The residue that stood out at this site was a tyrosine on a strand of the target. It offered both an aromatic ring and a backbone that a binder loop could pair with. The target was a response regulator from Pleurocapsales with a CheY-like receiver domain and an HD-GYP domain, though the sequence shown may cover only one of its domains.

Target: MDLNGFVDRFEASVEKTPLVLAVDGDEDNLLLVKYVVEQFNCTLLRATSSREALSLARENPPDLIVLEMVLPKLDGFELVRLLKNNGLTARIPLIAVTQLALPREREKILNVGCDAYLSKPYLFEDLEAILSRYLDRLPAMAVAAEAEERMCLLPE

The binder was a nanobody, numbered straight along the chain like the target.

Starting binder: QVQLVESGGGVVQPGRSLRLSCAASGSLSGLNTIGWYRQAPGKQRELVASIIVSTSETNYADSVKGRFTISRDNSKNTMYLQMNSLKPEDTAVYYCYAKVLVPPSPNLFYLYDYWGQGTQVTVSS

A model of the two together, with the target as the first chain:
Amino acid sequence: MDLNGFVDRFEASVEKTPLVLAVDGDEDNLLLVKYVVEQFNCTLLRATSSREALSLARENPPDLIVLEMVLPKLDGFELVRLLKNNGLTARIPLIAVTQLALPREREKILNVGCDAYLSKPYLFEDLEAILSRYLDRLPAMAVAAEAEERMCLLPE
Amino acid sequence: QVQLVESGGGVVQPGRSLRLSCAASGSLSGLNTIGWYRQAPGKQRELVASIIVSTSETNYADSVKGRFTISRDNSKNTMYLQMNSLKPEDTAVYYCYAKVLVPPSPNLFYLYDYWGQGTQVTVSS
């Protein structure tokens, strides 16, 4: 294999781009996630249902999944269980970003297998913290963009 | 940080009992789940038993139900695994584990995993 090709070097650089799967039945919530993820030089896959999310995650395993727990038909708890029981997806960090805001609901979400929990409404800084923590291969500029007390929906 | 130290392992004959202990220290205020995993030679680490701290709900692997009992003593930050009717297939390194909930902001919570060094249990005839 010749590794000295110009195209090969560019593709190797681009292959460091993290892949994020966002799962939410509400397209407006997905737009908010898209806005934040793109600032981190990440590729976003979007799903509006658990079944779509399973298909995408199996076909193109992401580096991080952020999911709303309230989803049509197959709910987010079942989605997490299915992801954790499949060897292709079991190790992917699962972050609940959800309207379920009660402490008992948070407890259930974490106990079903989510690695972190963010309740809605949320500040952009909280979602940025998730990306930085779980995608530590992000550009130094994104890391140096400190958590200045930004209002939600107020990009730089 | 959380530190977990197991004790109580050893060599026993089939049908006998052992009691494992796990002493926890450090920042325990967010303790969410505690339990035991085991790893036999050549096998993946598997859940043996766990307790959800807030509800005291216990969970057991099918292979140990009715023989093993998990318990805790909050006053000493110590967890126990009582292992009765031991079988050769229970031979493994047993690990204490904990999941700790850390809230870096009001809406954001992370779960951190902590593991002990393990204690050997050998059941041989």

That tyrosine is Y117. Around it sat the strand residues A116, L118 and S119, one helix carrying R106, E107, L110 and N111, and another carrying D126, I130, R133 and Y134. The starting binder reached them mostly through CDR3, with I52 and S54 of CDR2 near N111 and E107. Nobody made or tested any of these binders; the structures and the binding outcomes alike are computed.

### Candidate 1: N107→F

N107, in the binder's CDR3, paired backbone to backbone with the target's S119, and its side chain hydrogen-bonded to the backbone of P121. The substitution put a large aromatic ring there.

When N107→F was applied, contact with the target was predicted to weaken, so the baseline stayed as it was. F107 kept the backbone pairing with S119 but lost the bond to P121. The likely reason is that a phenylalanine side chain cannot hydrogen-bond as asparagine does.

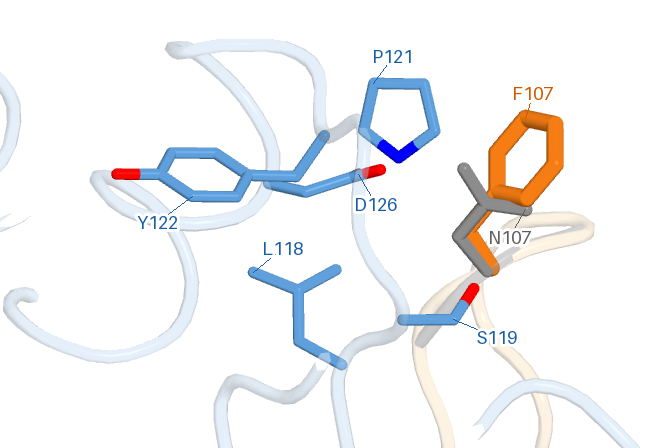
Close-up of N107→F near the target's L118, S119, P121, Y122 and D126, with the old side chain gray, the new one orange and target residues blue. Only one of the repeated predictions is pictured each time, with dashes for its possible hydrogen bonds; the text counts only contacts that most of the models share.

### Candidate 2: L111→I

L111, further along CDR3, packed on the target's L110 and paired through its backbone with D115. The substitution swapped one aliphatic side chain for another of the same size but different branching.

Per the model, L111→I probably boosted affinity for the target, and it became the new baseline. I111 kept both contacts and also packed on C114, D115 and A116. Elsewhere, K99 gained contacts with L110, and N107 a hydrogen bond to S119, while S54 lost its bond to E107 and Y112 its packing on R133. The broader packing at 111 may have outweighed those losses.

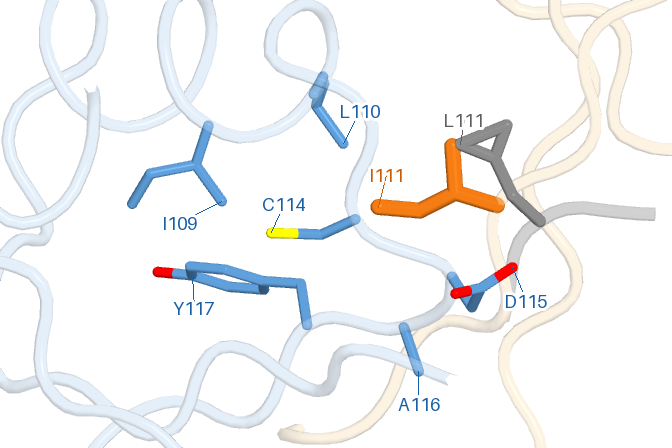
Close-up of L111→I beside the target's I109, L110, C114, D115, A116 and Y117.

### Candidate 3: K99→L, L108→I and F109→Y

All three positions were in CDR3. K99 packed on L110 and hydrogen-bonded to its backbone, L108 packed on L118 and I130, and F109 packed on R106 and Y117 while its backbone paired with Y117.

K99→L, L108→I and F109→Y vs. the baseline: predicted to be equivalent, so none was carried forward. L99 packed on N111 instead, I108 on D126 and I130, and Y109 kept Y117 but not R106. N32 and T33 gained hydrogen bonds to E107 and N111. Gains and losses may simply have balanced, since the greasy character at 108 and the ring at 109 were preserved.

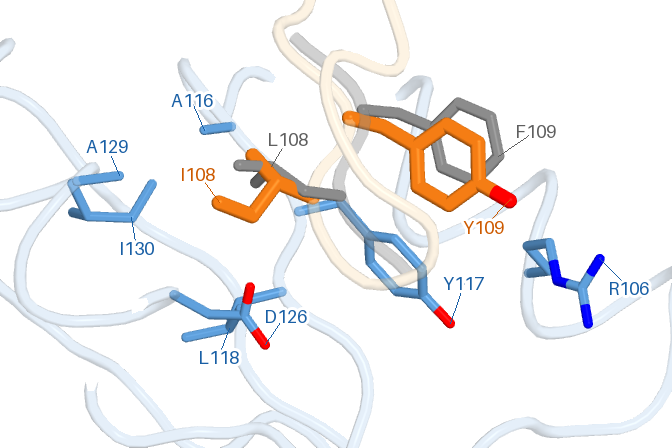
Close-up of L108→I and F109→Y near the target's R106, A116, Y117, L118, D126, A129 and I130.

### Candidate 4: F109→G, I111→L and Y112→D

F109 packed on R106 and Y117 and paired with Y117 through its backbone. I111 had the broad packing described above, and Y112 hydrogen-bonded to R133. This candidate removed the ring at 109, restored leucine at 111 and placed an acid at 112.

Carrying F109→G, I111→L and Y112→D, the binder was predicted to form a far stronger interaction with the target than the baseline did. All three were carried forward. G109 kept the backbone pairing, L111 packed on L110 and added a backbone hydrogen bond to R133, and D112 formed a salt bridge with R133. The whole pose shifted: N32 now bonded to N111 and Q44 to R91, while K99 lost its contacts with L110. Opposite charges at 112 and R133 plausibly helped, but no substitution can be credited alone.

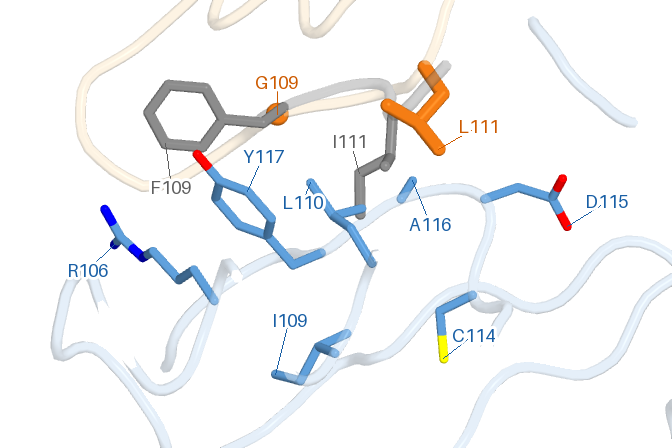
Close-up of F109→G and I111→L near the target's R106, I109, L110, C114, D115, A116 and Y117.

### Candidate 5: S54→H, N107→Y and L111→W

In the new baseline, S54 packed on E107 and hydrogen-bonded to N111. N107 bonded to R106 and to the backbone of P121, and both packed on and paired with S119. L111 had the L110, D115 and R133 contacts just described. All three residues were replaced by larger aromatic ones.

In comparison to the baseline, the binder carrying S54→H, N107→Y and L111→W showed a large predicted loss of affinity for the target. The baseline stayed. The model gave no pose reliable enough to read contacts from, so the cause is open; the added bulk may have been hard to fit.

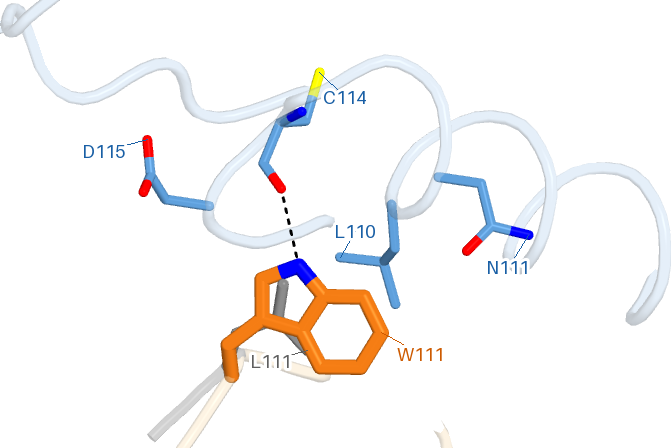
Close-up of L111→W near the target's L110, N111, C114 and D115.

### Candidate 6: L108→K

L108 packed on L118, D126 and I130, a mostly greasy patch with an acid at its edge. The substitution introduced a long, positively charged side chain.

On the matter of L108→K, binding was predicted to suffer badly, and the baseline was kept. K108 did form a salt bridge with D126, but the packing on L118 and I130 was gone, as were the S105 bond to D126 and the N107 bond to P121. The inference is that one charge pair did not repay the loss of nonpolar contact.

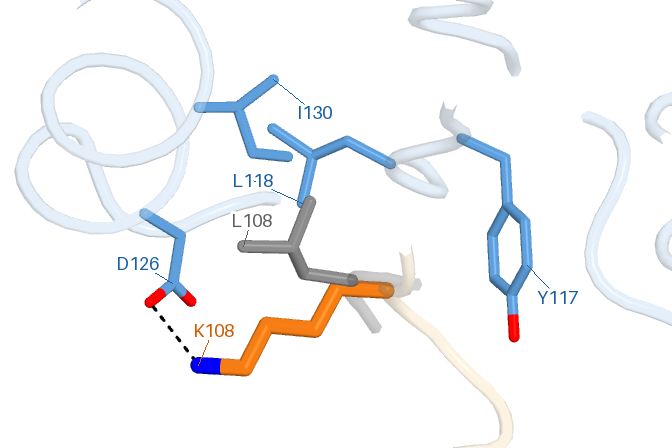
Close-up of L108→K near the target's Y117, L118, D126 and I130.

### Candidate 7: S105→I

S105 hydrogen-bonded to the target's D126. The substitution replaced its small polar side chain with a greasy one.

When S105→I was applied, contact with the target was predicted to persist essentially unchanged, and the baseline stayed. I105 packed on D126 instead of bonding to it. N107 gained a bond to the backbone of S119, while L111 lost its backbone bond to R133. The hydrogen bond from S105 was apparently not essential in this setting.

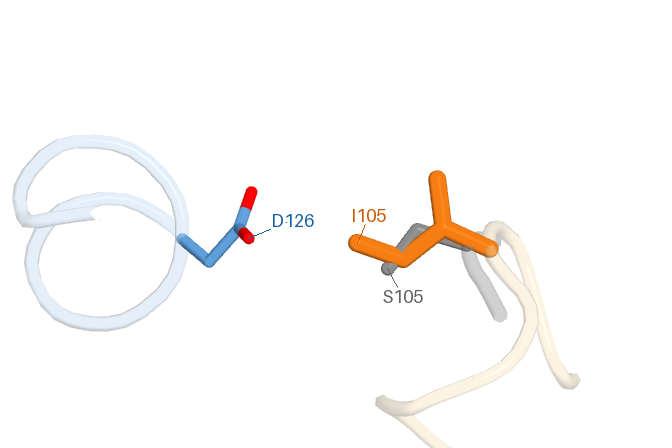
Close-up of S105→I beside the target's D126.

### Candidate 8: N32→D, S54→G and L111→I

N32, in CDR1, hydrogen-bonded to N111, as did S54, which also packed on E107. L111 kept its baseline contacts.

Per the model, N32→D, S54→G and L111→I together probably lowered affinity for the target by a large margin, so none was kept. D32 and G54 were left with only marginal contact, and I111 lost the backbone bond to R133. Q44 also let go of R91. Glycine has no side chain to bond with, which may be part of the story, but the three effects cannot be separated.

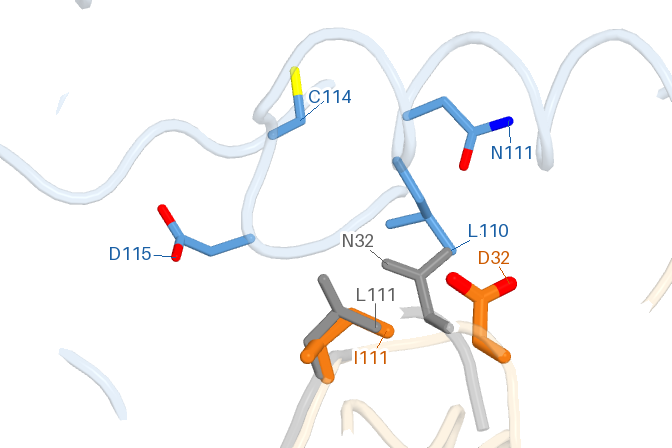
Close-up of N32→D and L111→I near the target's L110, N111, C114 and D115.

### Candidate 9: N32→Q, G109→A and L111→I

N32 again bonded to N111, G109 paired with Y117 through its backbone, and L111 held L110, D115 and R133.

N32→Q, G109→A and L111→I vs. the baseline: predicted to be far weaker, and the baseline stayed. A109 kept its pairing and even packed on Y117. Q32, however, made only slight contact, I111 lost L110 and R133, and the bonds from S54 to N111 and Q44 to R91 disappeared. The damage lay mostly along the L110–N111 side, perhaps because the longer glutamine fitted less well there.

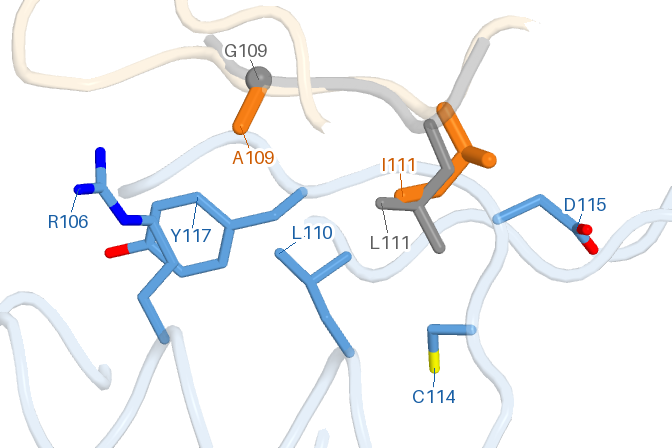
Close-up of G109→A and L111→I near the target's R106, L110, C114, D115 and Y117.

### Candidate 10: P103→N, Y110→L and D112→M

P103 sat at the margin of Y117. Y110 packed on A116, I130 and R133, and D112 held its salt bridge with R133.

Carrying P103→N, Y110→L and D112→M, the binder was predicted to form an interaction with the target that matched the baseline's. No substitution was carried forward. N103 hydrogen-bonded to Y117, while L110 and M112 both packed on R133. The new polar contact may have offset the lost charge pair and narrower packing.

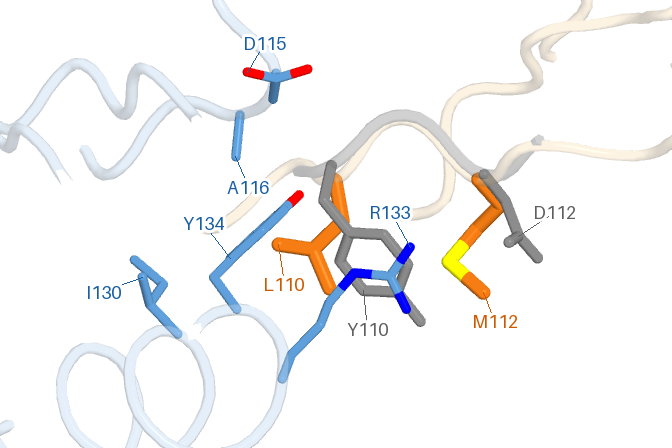
Close-up of Y110→L and D112→M near the target's D115, A116, I130, R133 and Y134.

### Candidate 11: L108→F

L108 packed on L118, D126 and I130. This time the replacement was also nonpolar, but larger and aromatic.

In comparison to the baseline, the binder carrying L108→F showed no real change in predicted affinity for the target, and the baseline stayed. F108 still packed on L118 and I130, though S105 lost its bond to D126. Keeping a greasy side chain against that patch probably mattered more than its exact shape.

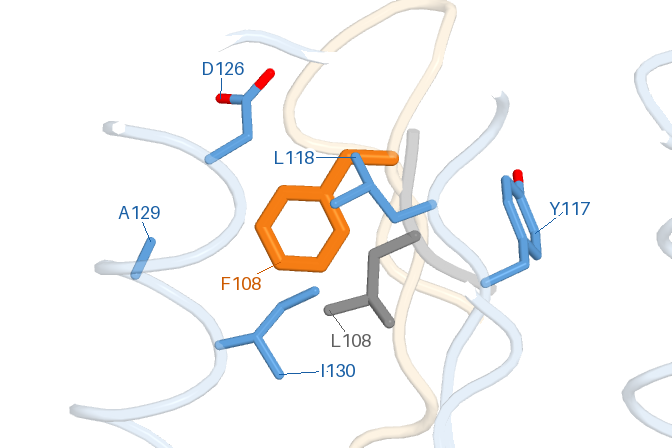
Close-up of L108→F near the target's Y117, L118, D126, A129 and I130.

### Candidate 12: L108→I, L111→I and D112→S

L108 and L111 held their usual nonpolar contacts, and D112 its salt bridge with R133.

On the matter of L108→I, L111→I and D112→S, binding was predicted to suffer badly, so the baseline was retained. I108 kept all its packing. I111 lost the backbone bond to R133, and the uncharged S112 hardly reached that arginine. The bonds from S105 to D126 and N107 to P121 also went. Losing the charge pair may have contributed, but candidate 10 lost it too without a predicted penalty.

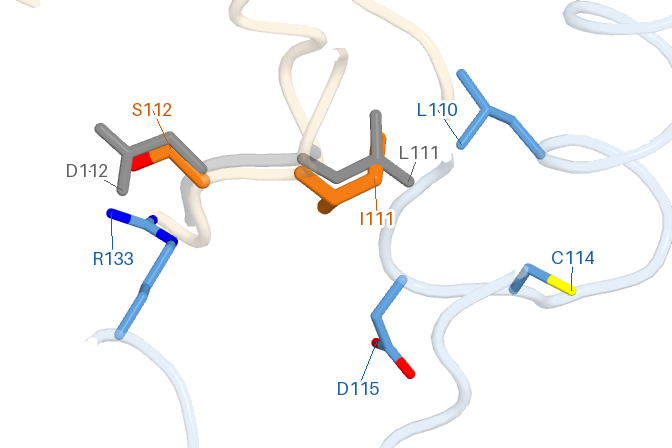
Close-up of L111→I and D112→S near the target's L110, C114, D115 and R133.

### Candidate 13: P106→K, N107→W and Y110→D

P106 hydrogen-bonded through its backbone to the target's R106. N107 bonded to R106 and P121 and paired with S119, and Y110 packed on A116, I130 and R133.

When P106→K, N107→W and Y110→D were applied, contact with the target was predicted to weaken greatly, and the baseline stayed. No dependable pose emerged, so contacts cannot explain the result. One possible factor is that K106 placed positive charge near R106.

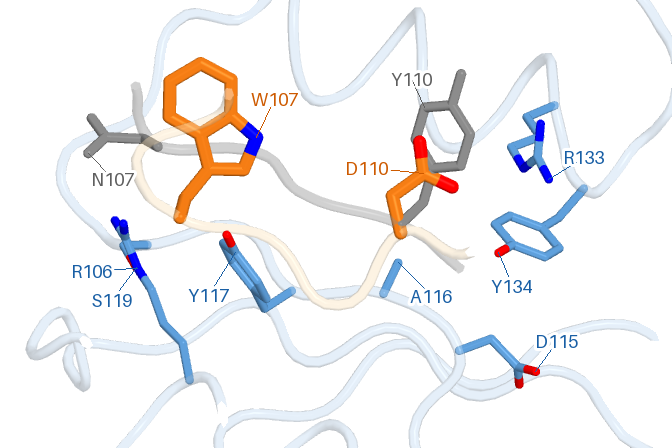
Close-up of N107→W and Y110→D laid onto the earlier design's pose, near the target's R106, D115, A116, Y117, S119, R133 and Y134.

### Candidate 14: N32→Q, P104→G and G109→P

N32 bonded to N111, P104 had no lasting contact with the target, and G109 paired with Y117 through its backbone.

Per the model, N32→Q, P104→G and G109→P probably lowered affinity for the target severely, and none was carried forward. Again the pose was too uncertain to read. Proline lacks the backbone N–H that other residues have, so P109 may have disturbed the strand-like pairing.

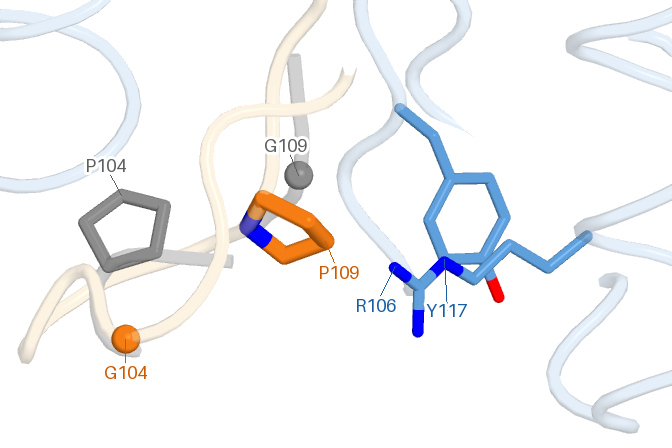
Close-up of P104→G and G109→P near the target's R106 and Y117.

### Candidate 15: K99→H, L101→M and G109→M

K99 now sat at the fringe of D115, L101 packed on L110, and G109 paired with Y117.

K99→H, L101→M and G109→M vs. the baseline: predicted to be far weaker, so the baseline stayed. M101 still packed on L110, and M109 kept its pairing while adding packing on R106 and Y117. P106 lost its backbone bond to R106, and S54 switched from N111 to E107. These modest changes do not account for so large a drop.

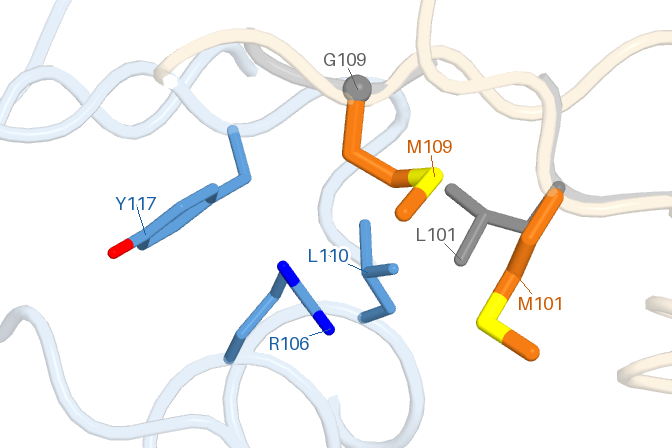
Close-up of L101→M and G109→M near the target's R106, L110 and Y117.

### Candidate 16: L101→F, N107→Q and D112→Y

L101 packed on L110, N107 held R106, S119 and P121, and D112 held R133 by charge.

Carrying L101→F, N107→Q and D112→Y, the binder was predicted to form a far weaker interaction with the target than the baseline did. Nothing was carried forward. F101 reached Y117 as well as L110, and Q107 bonded to the backbones of S119 and P121 but lost R106. Y112 only packed on R133, and S105 lost D126. The contacts do not single out a culprit.

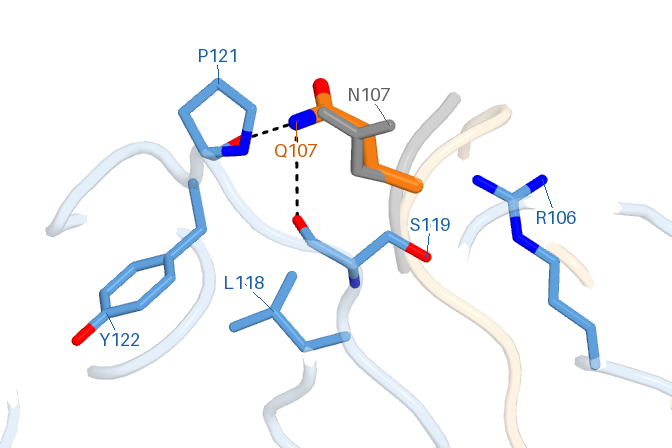
Close-up of N107→Q near the target's R106, L118, S119, P121 and Y122.

### Candidate 17: S105→Y, N107→Y and Y110→W

S105 bonded to D126, N107 to R106 and P121 as well as S119, and Y110 packed on A116, I130 and R133.

In comparison to the baseline, the binder carrying S105→Y, N107→Y and Y110→W showed a predicted loss of affinity for the target, and the baseline stayed. Y105 stayed only at the edge of D126, Y107 kept just the backbone pairing with S119, and W110 lost I130. The lost polar contacts at 107 are a plausible contributor, as with N107→F.

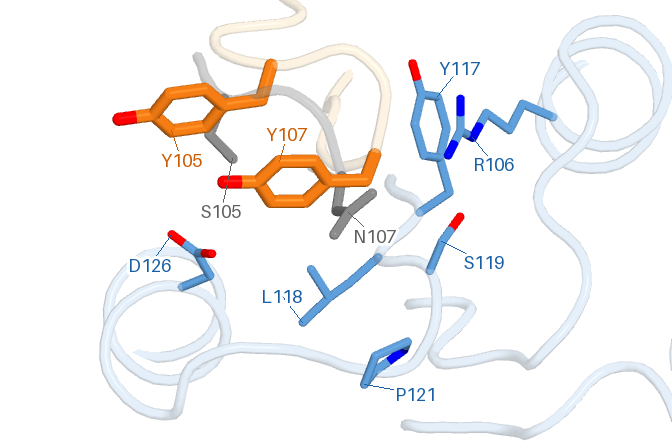
Close-up of S105→Y and N107→Y near the target's R106, Y117, L118, S119, P121 and D126.

### Candidate 18: L108→E, Y110→F and L111→R

L108 packed on L118, D126 and I130, Y110 on A116, I130 and R133, and L111 on L110.

On the matter of L108→E, Y110→F and L111→R, binding was predicted to suffer badly, and the baseline stood. No trustworthy pose came out. Charged side chains at two greasy positions are the likeliest problem, with E108 also facing the like charge of D126.

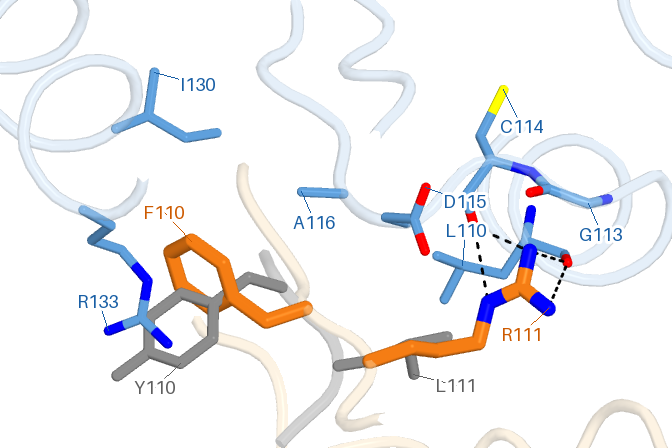
Close-up of Y110→F and L111→R near the target's L110, G113, C114, D115, A116, I130 and R133.

### What this target wants

The best design by prediction was candidate 4. Because leucine had returned at 111, it differed from the starting binder only by F109→G and Y112→D, and its predicted binding was far stronger.

Final binder: QVQLVESGGGVVQPGRSLRLSCAASGSLSGLNTIGWYRQAPGKQRELVASIIVSTSETNYADSVKGRFTISRDNSKNTMYLQMNSLKPEDTAVYYCYAKVLVPPSPNLGYLDDYWGQGTQVTVSS

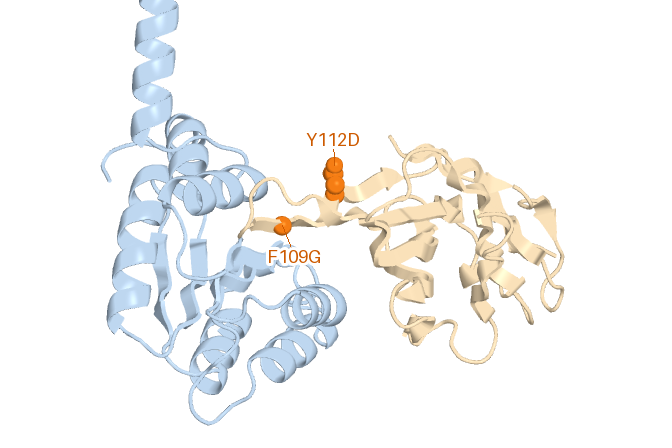
The whole final complex, target pale blue and binder pale orange, with side chains that differ from the start as orange spheres.

The predictions favor a CDR3 that pairs with the target's strand at Y117 and S119 and fills the spaces on either side. Position 108 wants a nonpolar side chain against L118 and I130: phenylalanine was tolerated, while lysine alone was costly. Position 107 favors asparagine, whose side chain reached P121 and, in the final pose, R106. Phenylalanine there was unfavorable by itself, and every other replacement came in a weaker combination.

Position 109 did best as glycine in the final setting, although its replacements were never tested alone. Position 111 wants an aliphatic side chain near L110. Isoleucine looked better than leucine in the starting design, but leucine was part of the best one, so that choice seems to depend on context. An acid at 112 suits R133, yet methionine was tolerated in one combination, so the salt bridge looks helpful rather than proven essential. Position 110 favors a side chain that packs beside R133: tyrosine served in the final design, and leucine was tolerated in company.

Position 105 is forgiving, since isoleucine cost nothing noticeable. N32 and S54 are best left as small polar partners for N111, and L101 as a greasy contact for L110, though the evidence for all three comes only from combined substitutions. Above all, the predictions advise against putting charge into the greasy patch at 108, or giving up the side-chain hydrogen bonds at 107 for an aromatic ring.